Changing a minibinder against a bacterial CBS domain protein

The starting design was a minibinder of 64 residues, with two helices joined by a loop. Its target was a bacterial CBS domain-containing protein.

Target sequence: MPGKVSDYMTRKLITISPEKGIREAYFLMRDKDIRHLPVVENDALVGIISDRQLRRPNWADESPDIEHPYLLSDDLTVGDVMIKDIITCHTYETLSKANQKLLDHNIGAMPVLDKTGDLVGMLSAVDLLAALQDILKREKSQKKLRT

Starting binder sequence: SEKAERALKLYEDYKKELLEKFEKAKEEMKAKGYSDEQIEDYFRLNVEYALDMFLLKLVQGVFQ

Predicted complex (target, then binder):
Amino acid sequence: MPGKVSDYMTRKLITISPEKGIREAYFLMRDKDIRHLPVVENDALVGIISDRQLRRPNWADESPDIEHPYLLSDDLTVGDVMIKDIITCHTYETLSKANQKLLDHNIGAMPVLDKTGDLVGMLSAVDLLAALQDILKREKSQKKLRT
Amino acid sequence: SEKAERALKLYEDYKKELLEKFEKAKEEMKAKGYSDEQIEDYFRLNVEYALDMFLLKLVQGVFQ
Repeated sequence: MPGKVSDYMTRKLITISPEKGIREAYFLMRDKDIRHLPVVENDALVGIISDRQLRRPNWADESPDIEHPYLLSDDLTVGDVMIKDIITCHTYETLSKANQKLLDHNIGAMPVLDKTGDLVGMLSAVDLLAALQDILKREKSQKKLRT
Repeated sequence: SEKAERALKLYEDYKKELLEKFEKAKEEMKAKGYSDEQIEDYFRLNVEYALDMFLLKLVQGVFQ
């Protein structure tokens, strides 16, 4: 009974290009209150970056630097730190399959592609919460009408 | 059904518990001299991620 990815995905895409600096990515995510940015180059999805990666860049040593939670280097770009092996789902997939994919990969969000492979949205835990709330609303309304 | 209502209740209870723990941790971190940025990073990395993963588990149980 749960809907499709396209029913709940976020369609307002905020993206970043791989040549932008990691500081710009961080502030964009804060300004827009988002935690994941699809990385797009020439209209193609080429990566994803999240606030978890920006806290400690891939080249950081094994010891956490709690006094400098972000890499202070102005030299690193989104392309330098982005994840290139991108976990995605499709608009036509069930929410159940998409939810399981997020769980299996320990991620809170992923890009959504249409049938042609074009990036058309993002699906996140917040979107799944909205789906849960909609299920509850429908169950209460249906129960009330049956009685 | 009851699954969706139970899942939402469990999520809200867990969220409340984590937020209360975060407020205590925030005051402790301030007392130790951590910056607002370090405290915000702690929240994003530990509290919000945990909430997201817990929610996804609850939602999957409802879909089953």

The binder's second helix made most of the interface. Its R44 and E48 formed salt bridges with the target's D51 and R35, while its L56, V59 and F63 lay along a largely hydrophobic surface that included the target's L102, L128, L132 and I135. The first helix leaned on the target's L129, L132 and L136.

All structures and effects described here were computed, and none was measured by experiment. Each round changed the parent sequence, meaning the best design up to that point.

Round 1 combined A4K, L55W and F63S, and predicted binding strength was far lower than for the parent sequence. The variant could not be placed reliably on the target. All three original side chains had rested on hydrophobic surface, so the added charge, the added bulk or the lost ring could each have contributed.

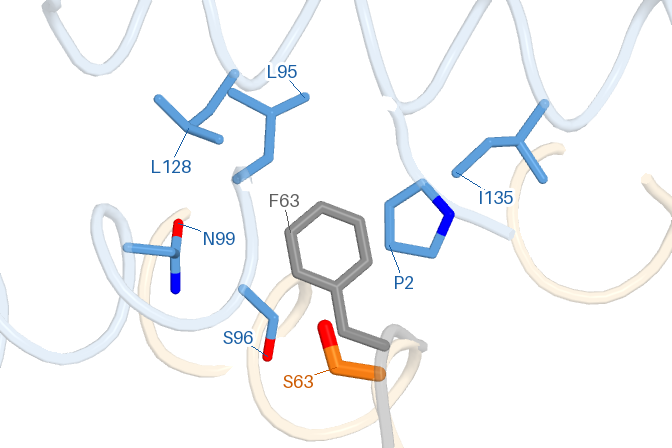
F63S overlaid on the parent's pose near target P2, L95 and I135, with the old side chain gray, the new one orange and target residues blue. Each close-up shows one of several predicted models, with close polar atoms joined by dashes; some don't hold up in repeat predictions, and the text doesn't count them.

Round 2 evaluated E48Y, M53F and V62N, which hurt predicted binding badly. The binder's Y48 still touched the target's R35 but could not form a salt bridge. Binder F53 stayed against target N106 and I107, and binder N62 put a polar amide on target L132, a plausible cost on such an oily surface.

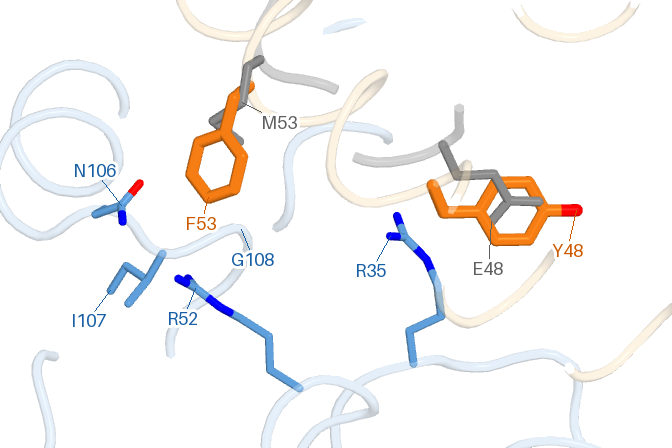
M53F and E48Y near target R35, N106 and I107.

With L56M and V59I in round 3, the modelled interaction was undermined. The binder's methionine kept the same partners as leucine, but its I59 held only the target's L128, losing N99 and L132. Even these conservative changes may have altered how closely the helix fitted.

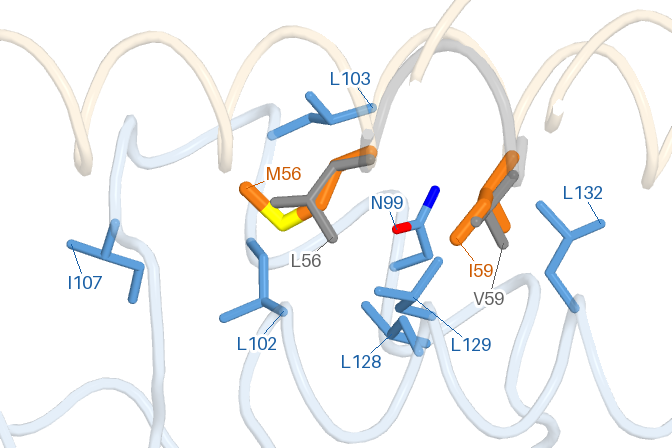
L56M and V59I among target N99, L102, L128 and L132.

In round 4, predicted binding strength for E5Y with L45I was about level with the parent sequence. The binder's Y5 only grazed the target's L136, while its I45 kept target R55 and added target W59. Neither change was kept.

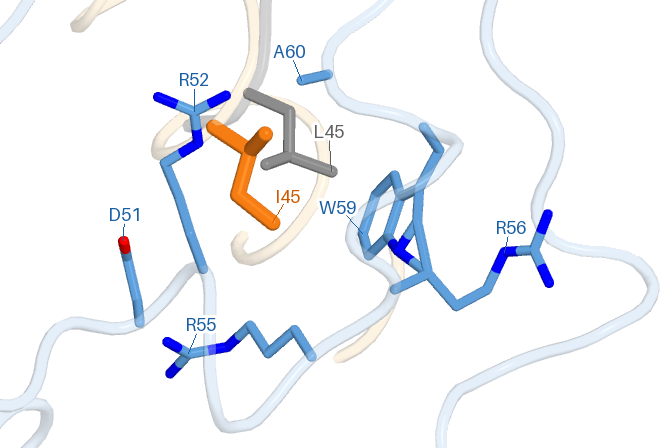
L45I near target R55 and W59.

Round 5 tested E5Q and M53E, which hurt predicted binding. The binder's Q5 still lay on the target's L136, but its E53 left I107 and hardly reached N106. A carboxylate is a poor substitute for methionine against isoleucine, making M53E the likelier cause.

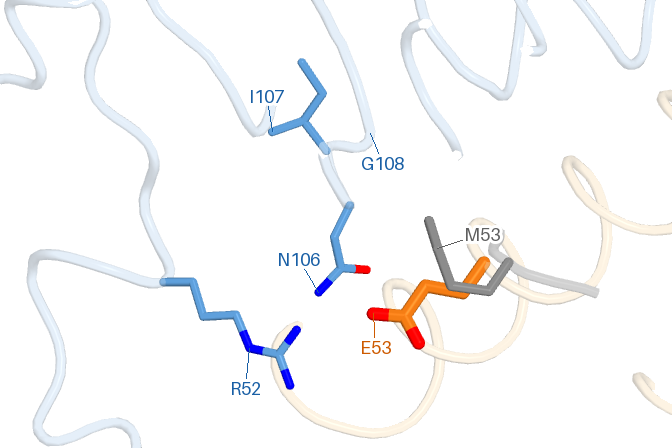
M53E near target N106 and I107.

After E48D, Y49E and F63S in round 6, the modelled interaction was largely undisturbed. The binder's D48 lost the salt bridge to target R35, while its E49 gained one to target R52, though close to the negative D51. Binder S63 traded broad packing for hydrogen bonds to target S96 and the M1 backbone. The parent sequence stayed, but the result suggested that F63S alone did not explain round 1.

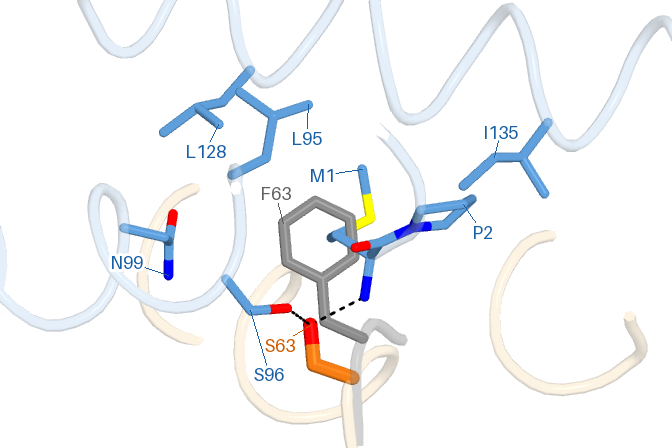
F63S near target M1, P2 and S96.

Round 7 brought together L45I, Y49F and L56F, and predicted binding strength was higher than for the parent sequence. The binder's F56 kept the target's L102, L103, A125 and L128 and also reached G108 and S124, suggesting that the ring filled this pocket more fully. Binder F49 lost tyrosine's hydrogen bond to the target's N106 backbone but lay against R52 and N106, and binder I45 shifted from target R55 to R52. The binder's E2 also gained a salt bridge to target K143. No change was isolated, and all three entered the parent sequence.

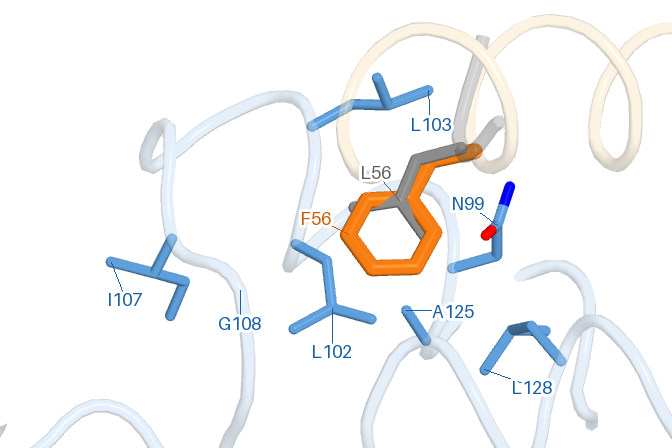
L56F among target L102, L103, G108, A125 and L128.

Round 8 evaluated E5N, F49H and F63W, which greatly hurt predicted binding. The binder's H49 added hydrogen bonds to target R52 and N106, and its W63 kept phenylalanine's partners and added N99. However, binder N5 nearly left target L136, and the binder's N-terminal region lost its salt bridge to K143 and some backbone bonds to E139. The contacts did not clearly account for so large a drop.

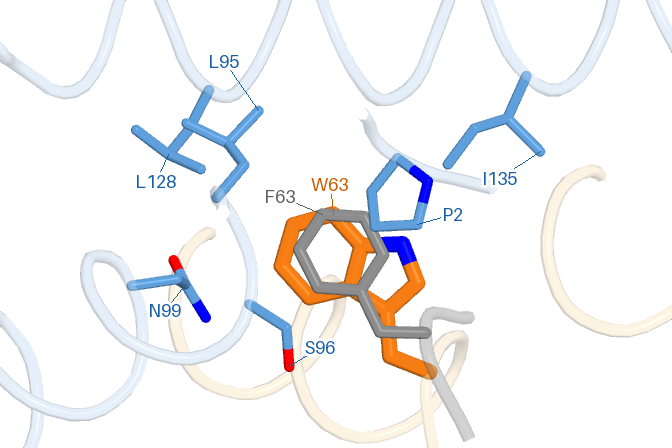
F63W near target P2, L95, N99 and I135.

Due to Y34E and F63L in round 9, the modelled interaction was reinforced. Binder position 34, in the loop, had no lasting target contact before or after. The binder's L63 kept target P2, L95 and S96 but let go of I135, and its E48 lost the salt bridge to R35. Leucine may have sat more comfortably, although the contacts offered no clear reason for the gain. Both changes joined the parent sequence.

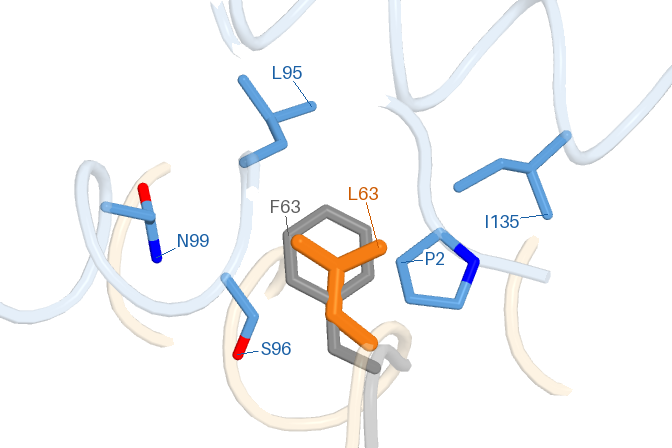
F63L near target P2, L95 and S96.

In round 10, predicted binding strength for E48L with V59A roughly matched the parent sequence, which was retained. The binder's L48 still lay on target R35, without glutamate's negative charge near D51. Binder A59 touched target L132 in place of N99 and L128, so a smaller side chain seemed tolerable there.

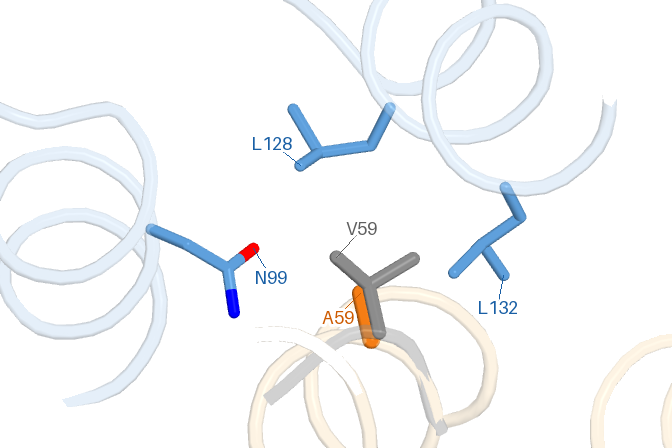
V59A near target N99, L128 and L132.

Round 11 paired E2G with E48L, which neither helped nor hurt predicted binding, and neither was kept. Glycine removed the binder's salt bridge to target K143, and binder L48 again rested on R35. That bridge was apparently dispensable, as exposed ion pairs often are when water competes for them.

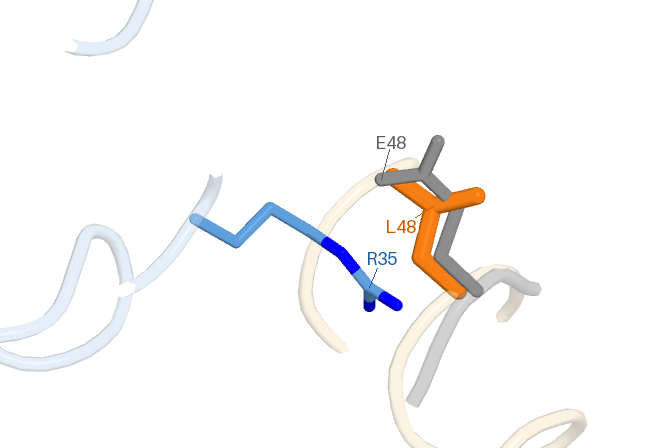
E48L beside target R35.

With A4L and E37K in round 12, the modelled interaction was weakened. The binder's L4 added target L132, but its A7 and V62 both lost that residue, as though the larger side chain had displaced them. Binder position 37, formerly just brushing target Y26, now put a positive charge near target R55. Crowding or repulsion could have been responsible.

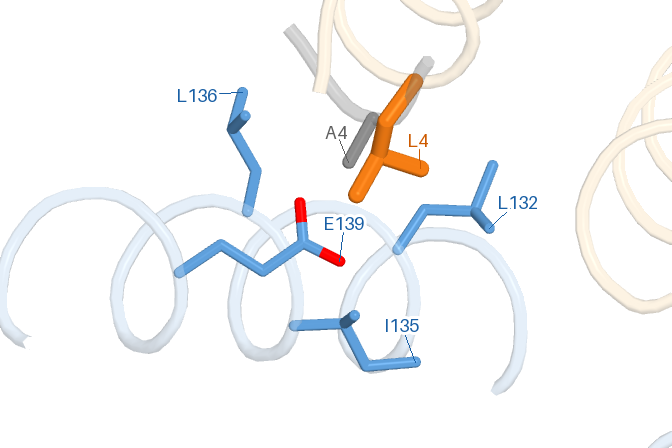
A4L near target L132, I135 and L136.

For E37D, L51I and K57Q in round 13, predicted binding strength was about level, so the parent sequence stood. The binder's D37 only skimmed target Y70, its position 57 remained at the fringe of target L103, and its position 51 had no steady partner. These mild changes probably lay too far out to matter.

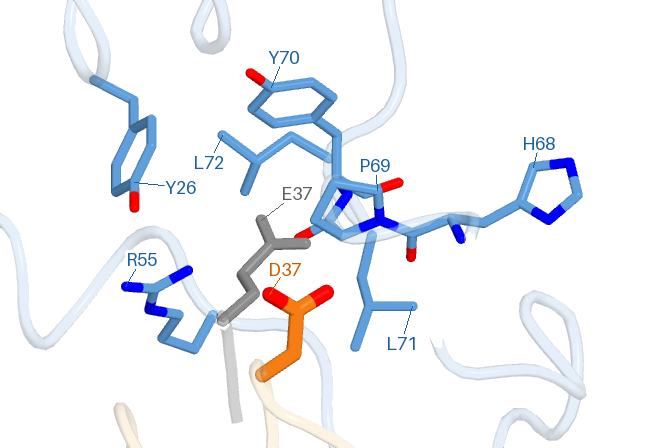
E37D near target Y26 and Y70.

Round 14 evaluated K3R and I45V, which made little difference to predicted binding and were set aside. The binder's R3 lost a backbone hydrogen bond to target E139. Binder position 45 had no stable contact in the current parent sequence, and valine made none either.

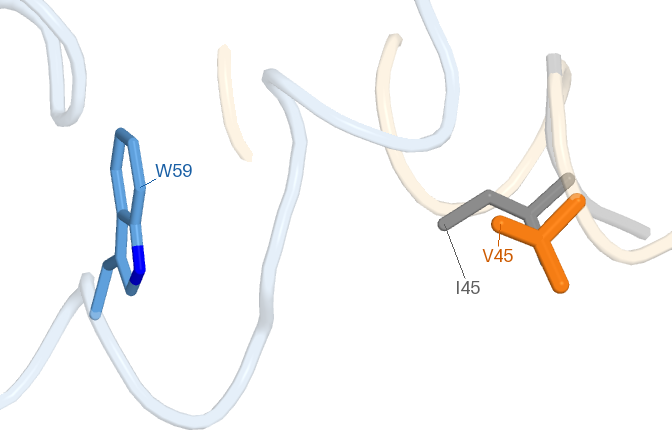
I45V near target W59.

Due to F49L, F56R and V59I in round 15, the modelled interaction was severely undermined. The binder's L49 lost target N106 and scarcely reached R52, while its I59 traded N99 for L132. Binder R56 hydrogen-bonded to the target's I107 backbone but gave up G108, S124 and A125. Placing a charge among the pocket's leucines was probably costly, though the other changes may have shared the blame.

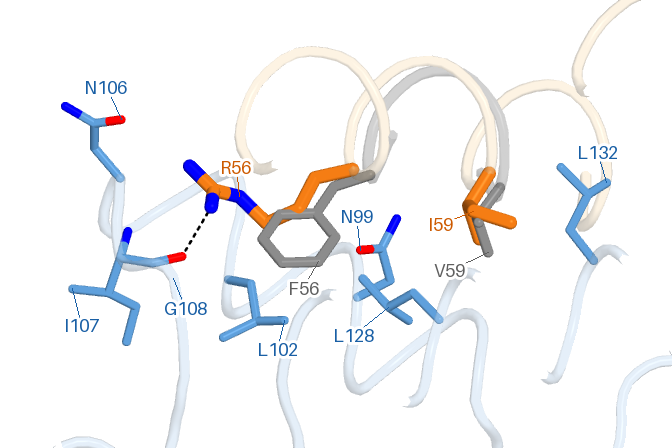
F56R and V59I among target L102, I107, L128 and L132.

In round 16, predicted binding strength for R44M with D52L was lower than for the parent sequence. The binder's M44 lay against target D51, R52 and R55 but lost the salt bridge to D51. Its L52 kept target A125 but lost the bridge to R35. New bridges from binder E40 and E48 evidently did not compensate.

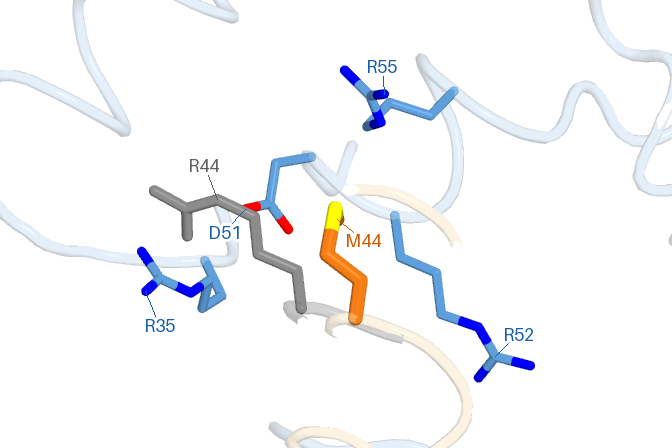
R44M near target D51, R52 and R55.

Round 17 tested K3R and R44N, which neither helped nor hurt predicted binding and were not kept. The binder's R3 again lost the backbone bond to target E139. Its N44 gave up the salt bridge to target D51, while binder E40 paired with target R55. That R44 could be spared here pointed to D52L as the likelier problem in round 16.

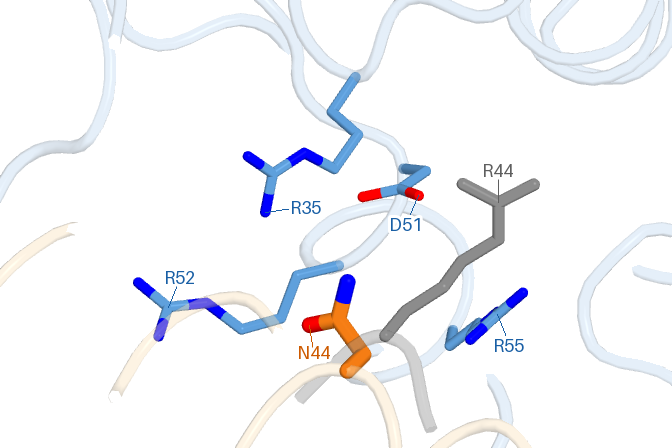
R44N near target D51 and R55.

The best design overall came from round 9. It carried Y34E, L45I, Y49F, L56F and F63L, had a confidently modelled interface, and was predicted to bind better than the start.

Final binder sequence: SEKAERALKLYEDYKKELLEKFEKAKEEMKAKGESDEQIEDYFRINVEFALDMFLFKLVQGVLQ

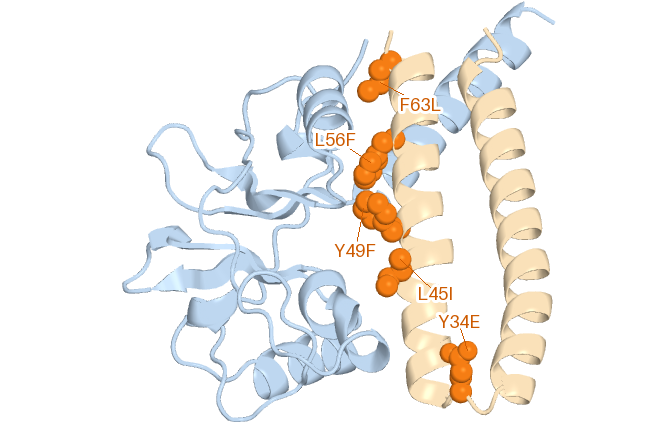
The final complex, with the target pale blue, the binder pale orange and side chains that differ from the start as orange spheres.

For this target, the predictions favored a hydrophobic face on the binder's second helix, with the caution that changes were always tested in groups. The best design placed phenylalanine at binder position 56, in the pocket lined by target L102, L103, A125 and L128, and another at 49 against target R52 and N106. It used binder M53 against target I107, leucine at 63 against target P2 and L95, and small nonpolar side chains at 4, 59 and 62. Binder L55 and Q60 completed the face, the latter hydrogen-bonding to target S96, N99 and Q100, although Q60 was never varied. Among the charges, the predictions favored keeping binder D52 near target R35, while binder E2, R44 and E48 appeared replaceable.

Variants predicted to bind less well carried a charge at binder position 53 or 56, a larger side chain at 4 or 59, tryptophan at 55 or 63, asparagine at 62, or lysine at 37 near target R55. Those are the changes the predictions suggested avoiding.